Biochemist: What is the target, and where is its site?

Structural biologist: It is a DUF7683 domain-containing protein from Gammaproteobacteria, possibly just one domain of it. The site spans strands, loops and a little helix. All structures and binding outcomes here are computational estimates, and none has been measured.

Biochemist: The target sequence is MSNAIDGIKRAVAGYSKFANESGTHNIEVDYELKPIKLSLLQEWFDVDPEDEDVAARYLINSIEINEEQAKALQPYVIDGVIDLDKYDFRLECYTDE

Our starting minibinder, the first parent, is MSEKKEKITLGIRPKNISDELEAIVTGKDLEEILKFQLKLKGIVREVQKQGIDPDLDEEPLKKLREFIAKYQ

Co-folded model of the target and the binder:
Amino acid sequence: MSNAIDGIKRAVAGYSKFANESGTHNIEVDYELKPIKLSLLQEWFDVDPEDEDVAARYLINSIEINEEQAKALQPYVIDGVIDLDKYDFRLECYTDE
Amino acid sequence: MSEKKEKITLGIRPKNISDELEAIVTGKDLEEILKFQLKLKGIVREVQKQGIDPDLDEEPLKKLREFIAKYQ
């Protein structure tokens, strides 16, 4: 089992629905998440627990959030409301070192 | 010991990250690449929160590609 997964943090980031002058979408809100079991995340995002791609299997890469996924994630948001009318939300994964 | 080959698609930002950075690695090399990717994602996240657009063809992505080249 990889130790690289220990100590990861997850957040939901709300991106502006409009691109800036550089063609990218700014992060407007960033909500930290409480710890979530991997198997629940895999279920909510329809991720194969045996996916050959390690980053996909552990939901490391940024993933767009739909309405049902937002409802599942909302109880884990420490401070904030996932409002898909305001922003495009994505699930993010990172470490602080 | 028998180590499984594993694929990893390395994404740092949603828009421009994952289509060029695949690696096939094993064992301890996988762990080092994951740690590097996760650290860079933290750095890019903080830059994006400040409203700064990190150019993914610049320093962070270049460093990730250089790091992975050691394992290919």
């Amino acid at each position: 089992m990889s130790n690289a997964i220990d100590g990861i943090k997850r957040a939901v980031a709300g991106y502006s629905k409009f691109a800036n002058e550089s063609g990218t979408h700014n992060i407007e809100v960033d909500y930290e998440l409480k710890p979530i079991k991997l198997s629940l995340l895999q279920e909510w995002f329809d991720v194969d627990p045996e996916d050959e791609d390690v980053a996909a299997r552990y939901l490391i890469n940024s993933i767009e959030i739909n309405e049902e996924q937002a409802k599942a994630l909302q109880p884990y948001v420490i401070d904030g409301v996932i409002d898909l009318d305001k922003y495009d939300f994505r699930l993010e994964c990172y470490t602080d070192e | 010991m028998s180590e499984k080959k594993e694929k990893i698609t390395l994404g740092i930002r949603p828009k421009n990250i994952s289509d060029e950075l695949e690696a096939i690695v094993t064992g301890k090399d996988l762990e080092e690449i994951l740690k590097f990717q996760l650290k860079l994602k933290g750095i890019v996240r903080e830059v994006q929160k400040q409203g700064i657009d990190p150019d993914l063809d610049e320093e962070p992505l270049k460093k990730l590609r250089e790091f992975i080249a050691k394992y290919q």

Is changing the binder's isoleucine 8 to leucine expected to increase affinity?

Structural biologist: No, a decrease is expected. Ile8, on the binder's strand, rests against target Ala55, and with leucine the complex cannot be modelled reliably. Isoleucine's beta branching may suit a strand better.

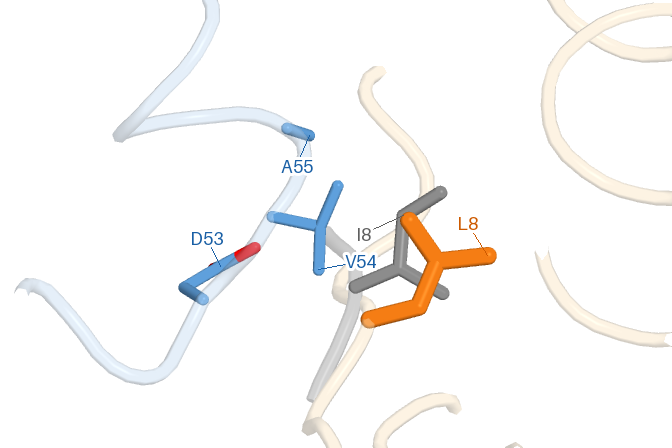
Isoleucine 8 to leucine near target Asp53, Val54 and Ala55, with the old side chain gray, the new orange and target residues blue. Each close-up shows one of several predicted models, with close polar atoms joined by dashes; a bond that most other predictions lack is treated as absent in the text.

Biochemist: If the parent acquires leucine 34 to tryptophan, which way would binding move?

Structural biologist: Downward, most likely. Leu34, on the binder's helix, nestles against target Ala4 and Val54. Tryptophan leaves the placement uncertain, perhaps because its ring is too bulky there.

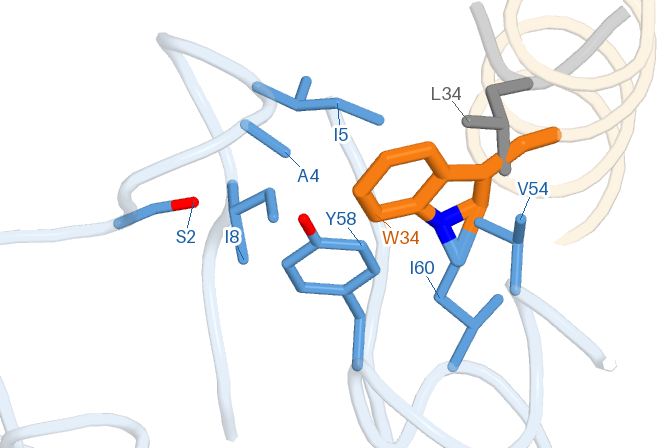
Leucine 34 to tryptophan among target residues including Ala4, Val54 and Ile60.

Biochemist: Is lysine 39 to glutamate harmful or helpful?

Structural biologist: Neither, by prediction, so the parent stays. This helix residue trades contact with target Glu97 for target Thr95. Tolerating a reversed charge suggests the lysine's charge contributes little.

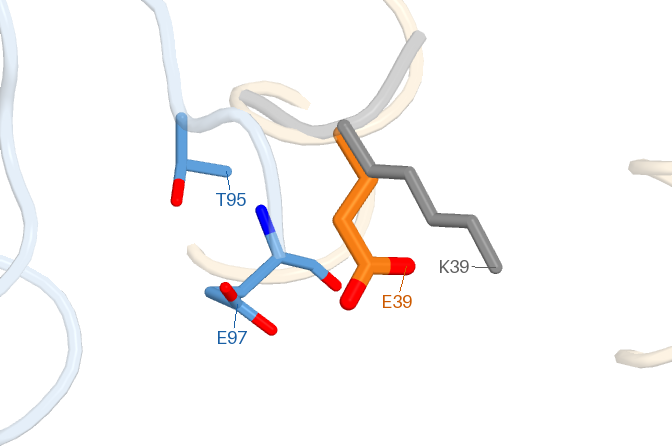
Lysine 39 to glutamate beside target Thr95 and Glu97.

Biochemist: Does the asparagine 16 to aspartate candidate bind more tightly or more loosely than the parent?

Structural biologist: More tightly, in the prediction, and it becomes the parent. Neither residue at this loop position touches the target consistently, so direct contacts don't explain it. Nearby, binder Pro14 gains a backbone hydrogen bond with target Arg90, while binder Lys41 loses its salt bridge to target Glu92.

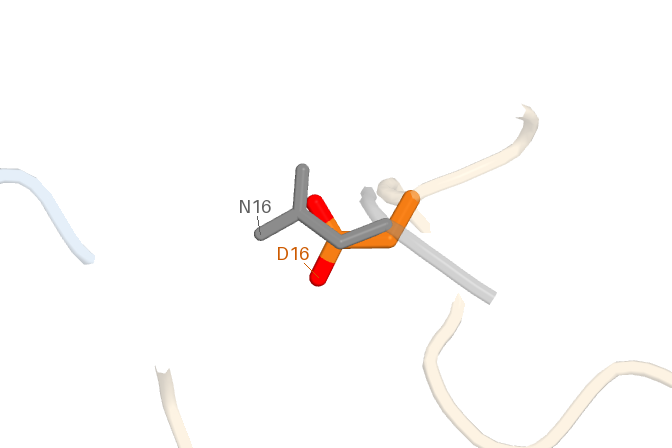
Asparagine 16 to aspartate, with no target residue close enough to draw.

Biochemist: Is lysine 35 to arginine expected to raise affinity?

Structural biologist: No, it is expected to lower it. Lys35, on the helix, lies against target Ala4. Arginine keeps the charge but yields no dependable complex, for reasons the contacts don't reveal.

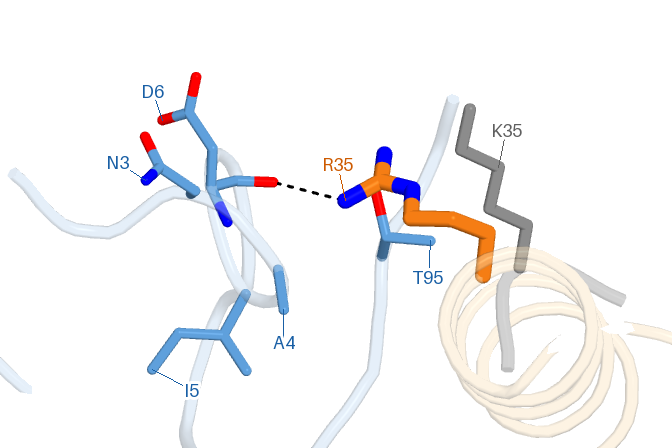
Lysine 35 to arginine near target Ala4, Asp6 and Thr95.

Biochemist: Suppose we change aspartate 29 to serine. Where would binding go?

Structural biologist: Most likely down, with the binding position now uncertain. Asp29 has no lasting target contact. Its charge might stabilize the start of the binder's helix, but that is conjecture.

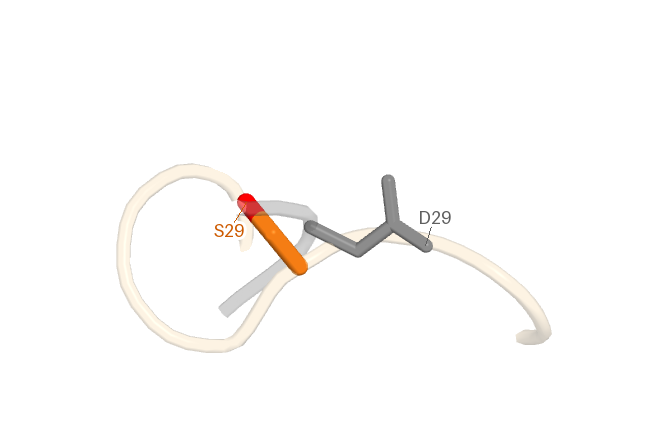
Aspartate 29 to serine, with no target residue within drawing range.

Biochemist: Would leucine 10 to aspartate help or harm?

Structural biologist: It is predicted to harm greatly, and no convincing complex emerges. Leu10, on the strand, only grazes target Asn61. It may mainly support the binder's own core, where a charge would be costly.

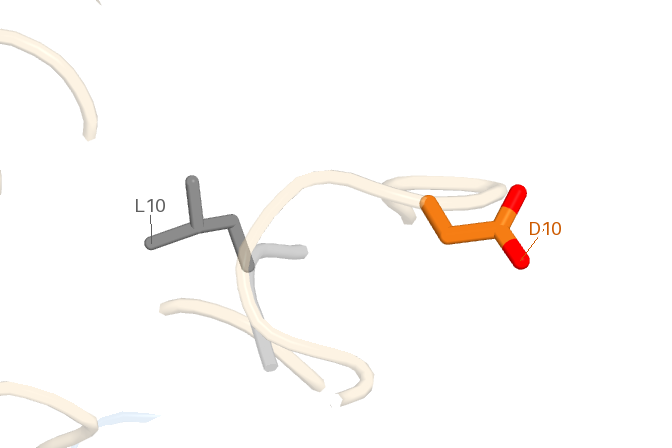
Leucine 10 to aspartate, overlaid on the parent's pose, with no target residue near enough to draw.

Biochemist: Take glutamate 6 to glutamine, threonine 9 to alanine, lysine 15 to glutamate and aspartate 53 to glutamate together. Tighter or looser?

Structural biologist: Far looser, as modelled, with no trustworthy placement. On the parent's strand, Glu6 forms a salt bridge with target Arg57, and Thr9 hydrogen-bonds to target Asp53. In the loops, binder Lys15 touches target His25, and binder Asp53 hydrogen-bonds to target Thr24. Losing the charge of Glu6 and the hydroxyl of Thr9 could hurt, but no single change can be blamed.

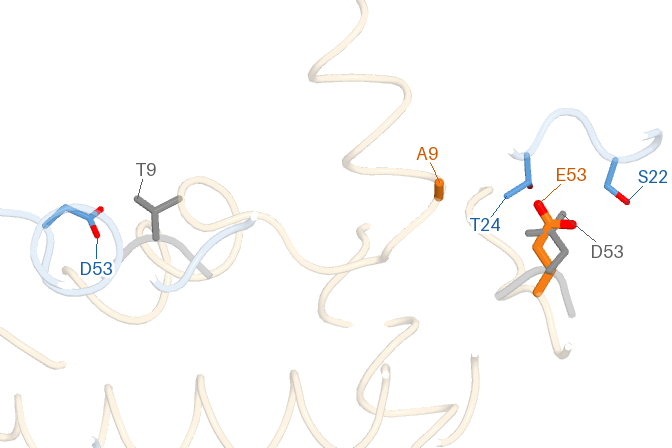
Threonine 9 to alanine and aspartate 53 to glutamate, overlaid on the parent's pose, near target Ser22, Thr24 and Asp53.

Biochemist: Should we expect higher affinity from glutamine 48 to lysine?

Structural biologist: No, lower is expected. Both helix residues lean on target Ile27, but neighbouring binder Lys49 loses its contact with that residue and its salt bridge to target Asp30. Binder Lys41 regains target Glu92, apparently without compensating. Adjacent positive charges may unsettle this end of the helix.

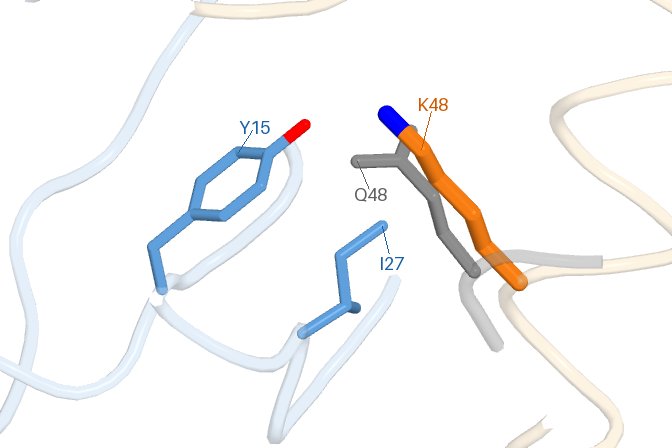
Glutamine 48 to lysine beside target Tyr15 and Ile27.

Biochemist: If the parent takes isoleucine 8 to valine, glutamate 31 to glutamine, lysine 41 to phenylalanine and glutamine 48 to alanine, how would binding shift?

Structural biologist: Probably downward, and the modelled arrangement is unreliable. Phenylalanine cannot make the hydrogen bond from binder Lys41 to the backbone of target Ile60. Smaller residues at 8 and 48 offer less to target Ala55 and Ile27, and binder Glu31 had been hydrogen-bonding to the backbone of target Met1. Any of these could matter.

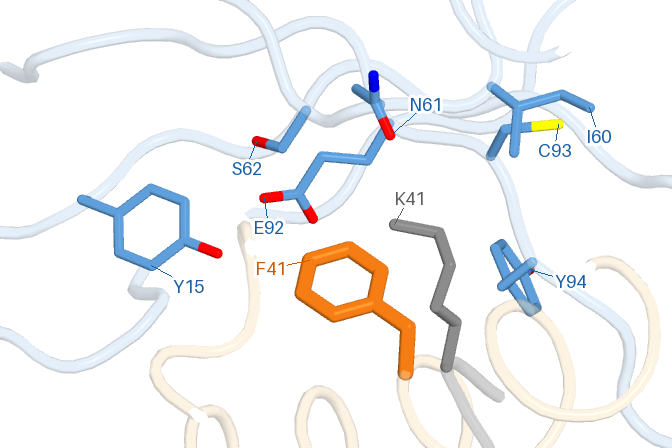
Lysine 41 to phenylalanine among target residues including Ile60, Glu92 and Cys93.

Biochemist: Is combining arginine 13 to glutamine, proline 14 to serine, lysine 35 to arginine and glutamine 37 to histidine harmful or helpful?

Structural biologist: Very helpful, the prediction says, and this becomes the parent. On the strand, Gln13 touches target Asn61 and hydrogen-bonds to the backbone of target Ser62, where arginine had no stable contact. Binder Arg35 adds hydrogen bonds to the backbone of target Ala4 and Asp6, and a salt bridge to target Glu97. Binder Ser14 keeps proline's contact with target Tyr15 but loses the bond to target Arg90, and binder His37 gives up glutamine's bond to target Asn61. Binder Lys15 also pairs with target Asp88. No change earns the credit alone, and since Arg35 by itself fared worse, context seems to matter.

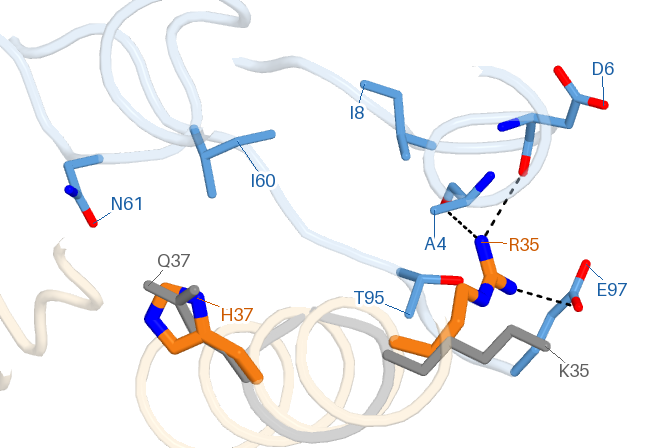
Lysine 35 to arginine and glutamine 37 to histidine near target Ala4, Asp6, Asn61 and Glu97.

Biochemist: Does glycine 11 to phenylalanine bind more tightly or more loosely than this parent?

Structural biologist: Much more loosely, by prediction. This strand position keeps its backbone hydrogen bond to target Asn61, and the ring adds contact with that residue. The contacts don't explain the drop, though a side chain might strain the strand.

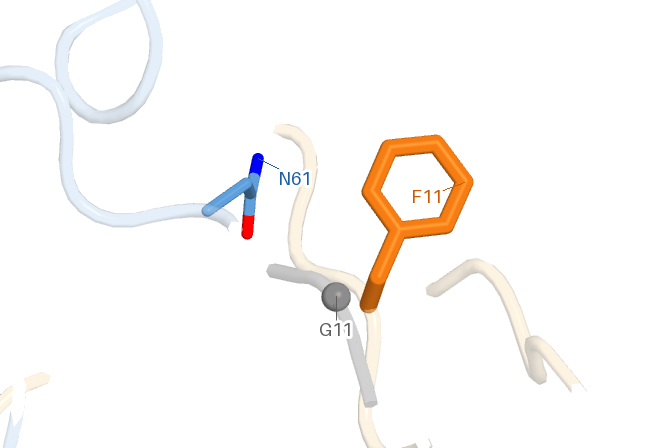
Glycine 11 to phenylalanine beside target Asn61.

Biochemist: Are aspartate 16 to phenylalanine, glutamate 31 to lysine, leucine 34 to valine and lysine 49 to isoleucine together expected to increase affinity?

Structural biologist: No, a large decrease is expected, with no credible complex. In this parent, Asp16 hydrogen-bonds to target His25 and Lys49 pairs with target Asp30, which hydrophobic replacements cannot do. Binder Glu31 and Leu34 touch target Ala4 and Ile60, respectively. The four effects cannot be separated.

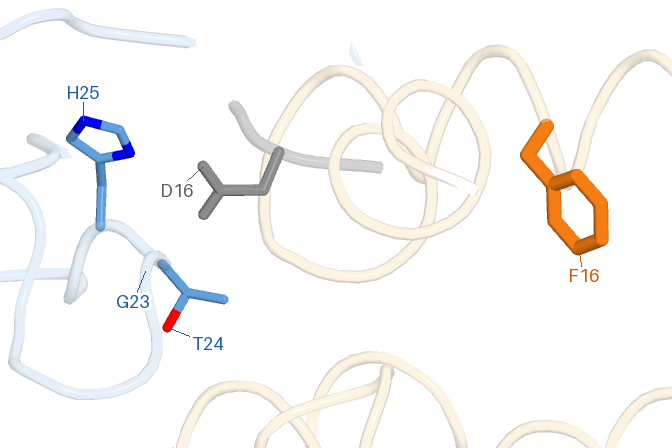
Aspartate 16 to phenylalanine, overlaid on the parent's pose, near target Gly23, Thr24 and His25.

Biochemist: With leucine 30 to valine, which direction would binding take?

Structural biologist: Upward, most likely, and it becomes the parent. Leu30, on the helix, contacts target Met1 and Val54, whereas valine only brushes the latter. Elsewhere, binder Lys15 gains a hydrogen bond to the backbone of target Ser16, and binder Ile8 leaves target Ala55. The smaller residue may let the binder settle differently.

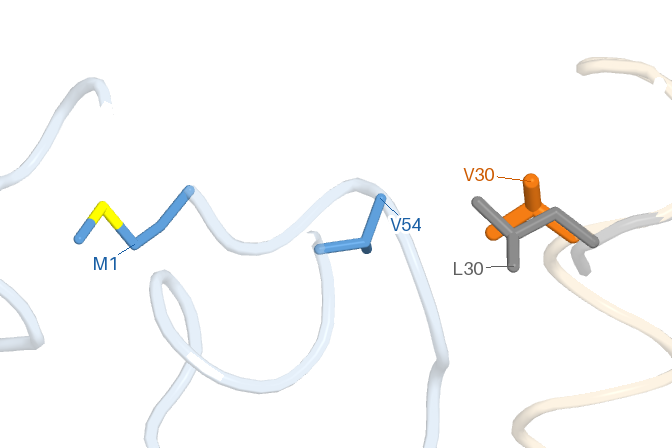
Leucine 30 to valine near target Met1 and Val54.

Biochemist: Does glycine 11 to serine harm or help?

Structural biologist: It harms, according to the model. Serine keeps the backbone bond to target Asn61 and adds another hydrogen bond, but binder Lys15 and Lys39 lose theirs to the backbone of target Ser16 and Glu97. With phenylalanine also faring worse, even a small side chain seems to disturb the fit.

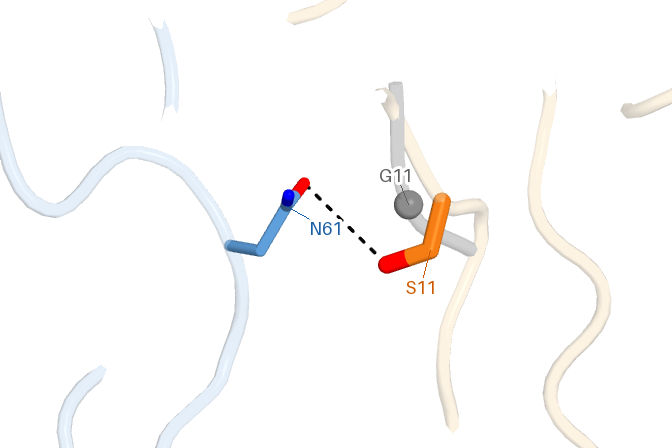
Glycine 11 to serine beside target Asn61.

Biochemist: Is aspartate 16 to asparagine tighter or looser than the parent?

Structural biologist: Looser, as computed. Asp16 touches target Thr24 and hydrogen-bonds to both the backbone and side chain of target His25. Asparagine holds none of this, and binder Ser14 and Lys15 slip off target Tyr15. The negative charge probably helps position the loop, consistent with the earlier opposite change.

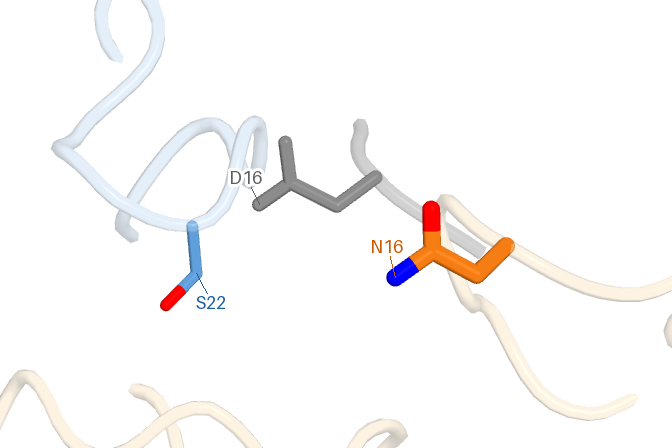
Aspartate 16 to asparagine near target Ser22, with the parent overlaid on the new pose.

Biochemist: Which design comes out best?

Structural biologist: The one carrying Gln13, Ser14, Asp16, Val30, Arg35 and His37. It has a confidently modelled interface and is predicted to bind far better than the start. Its sequence is MSEKKEKITLGIQSKDISDELEAIVTGKDVEEILRFHLKLKGIVREVQKQGIDPDLDEEPLKKLREFIAKYQ

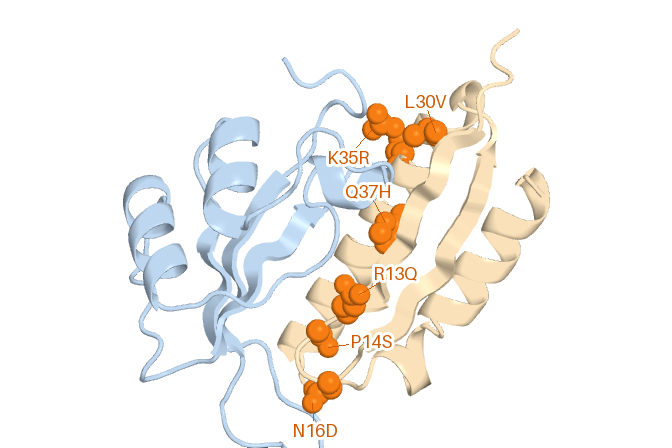
The final complex, with the target pale blue, the binder pale orange and side chains that differ from the start as orange spheres.

Biochemist: So what does this target want from a binder?

Structural biologist: The predictions favor a strand whose backbone bonds to target Asp53, Val54 and Asn61, with isoleucine at 8, threonine at 9, leucine at 10 and glycine at 11. In the following loop, they favor Lys15 against target Asp88 and Asp16 against target His25.

Along the helix, binder Leu38 sits among target Ile5, Ile60 and Tyr94, while binder Lys41 and Gln48 bond to the target's backbone. Binder Arg45 and Lys49 pair with target Asp30, and binder Arg35 with target Glu97, though many of these positions are never varied alone. Valine is favored over leucine at 30, and Arg35 only in company with the changes at 13, 14 and 37.

The predictions argue against a side chain at 11, a negative charge at 10, asparagine at 16, serine at 29, tryptophan at 34 and lysine at 48.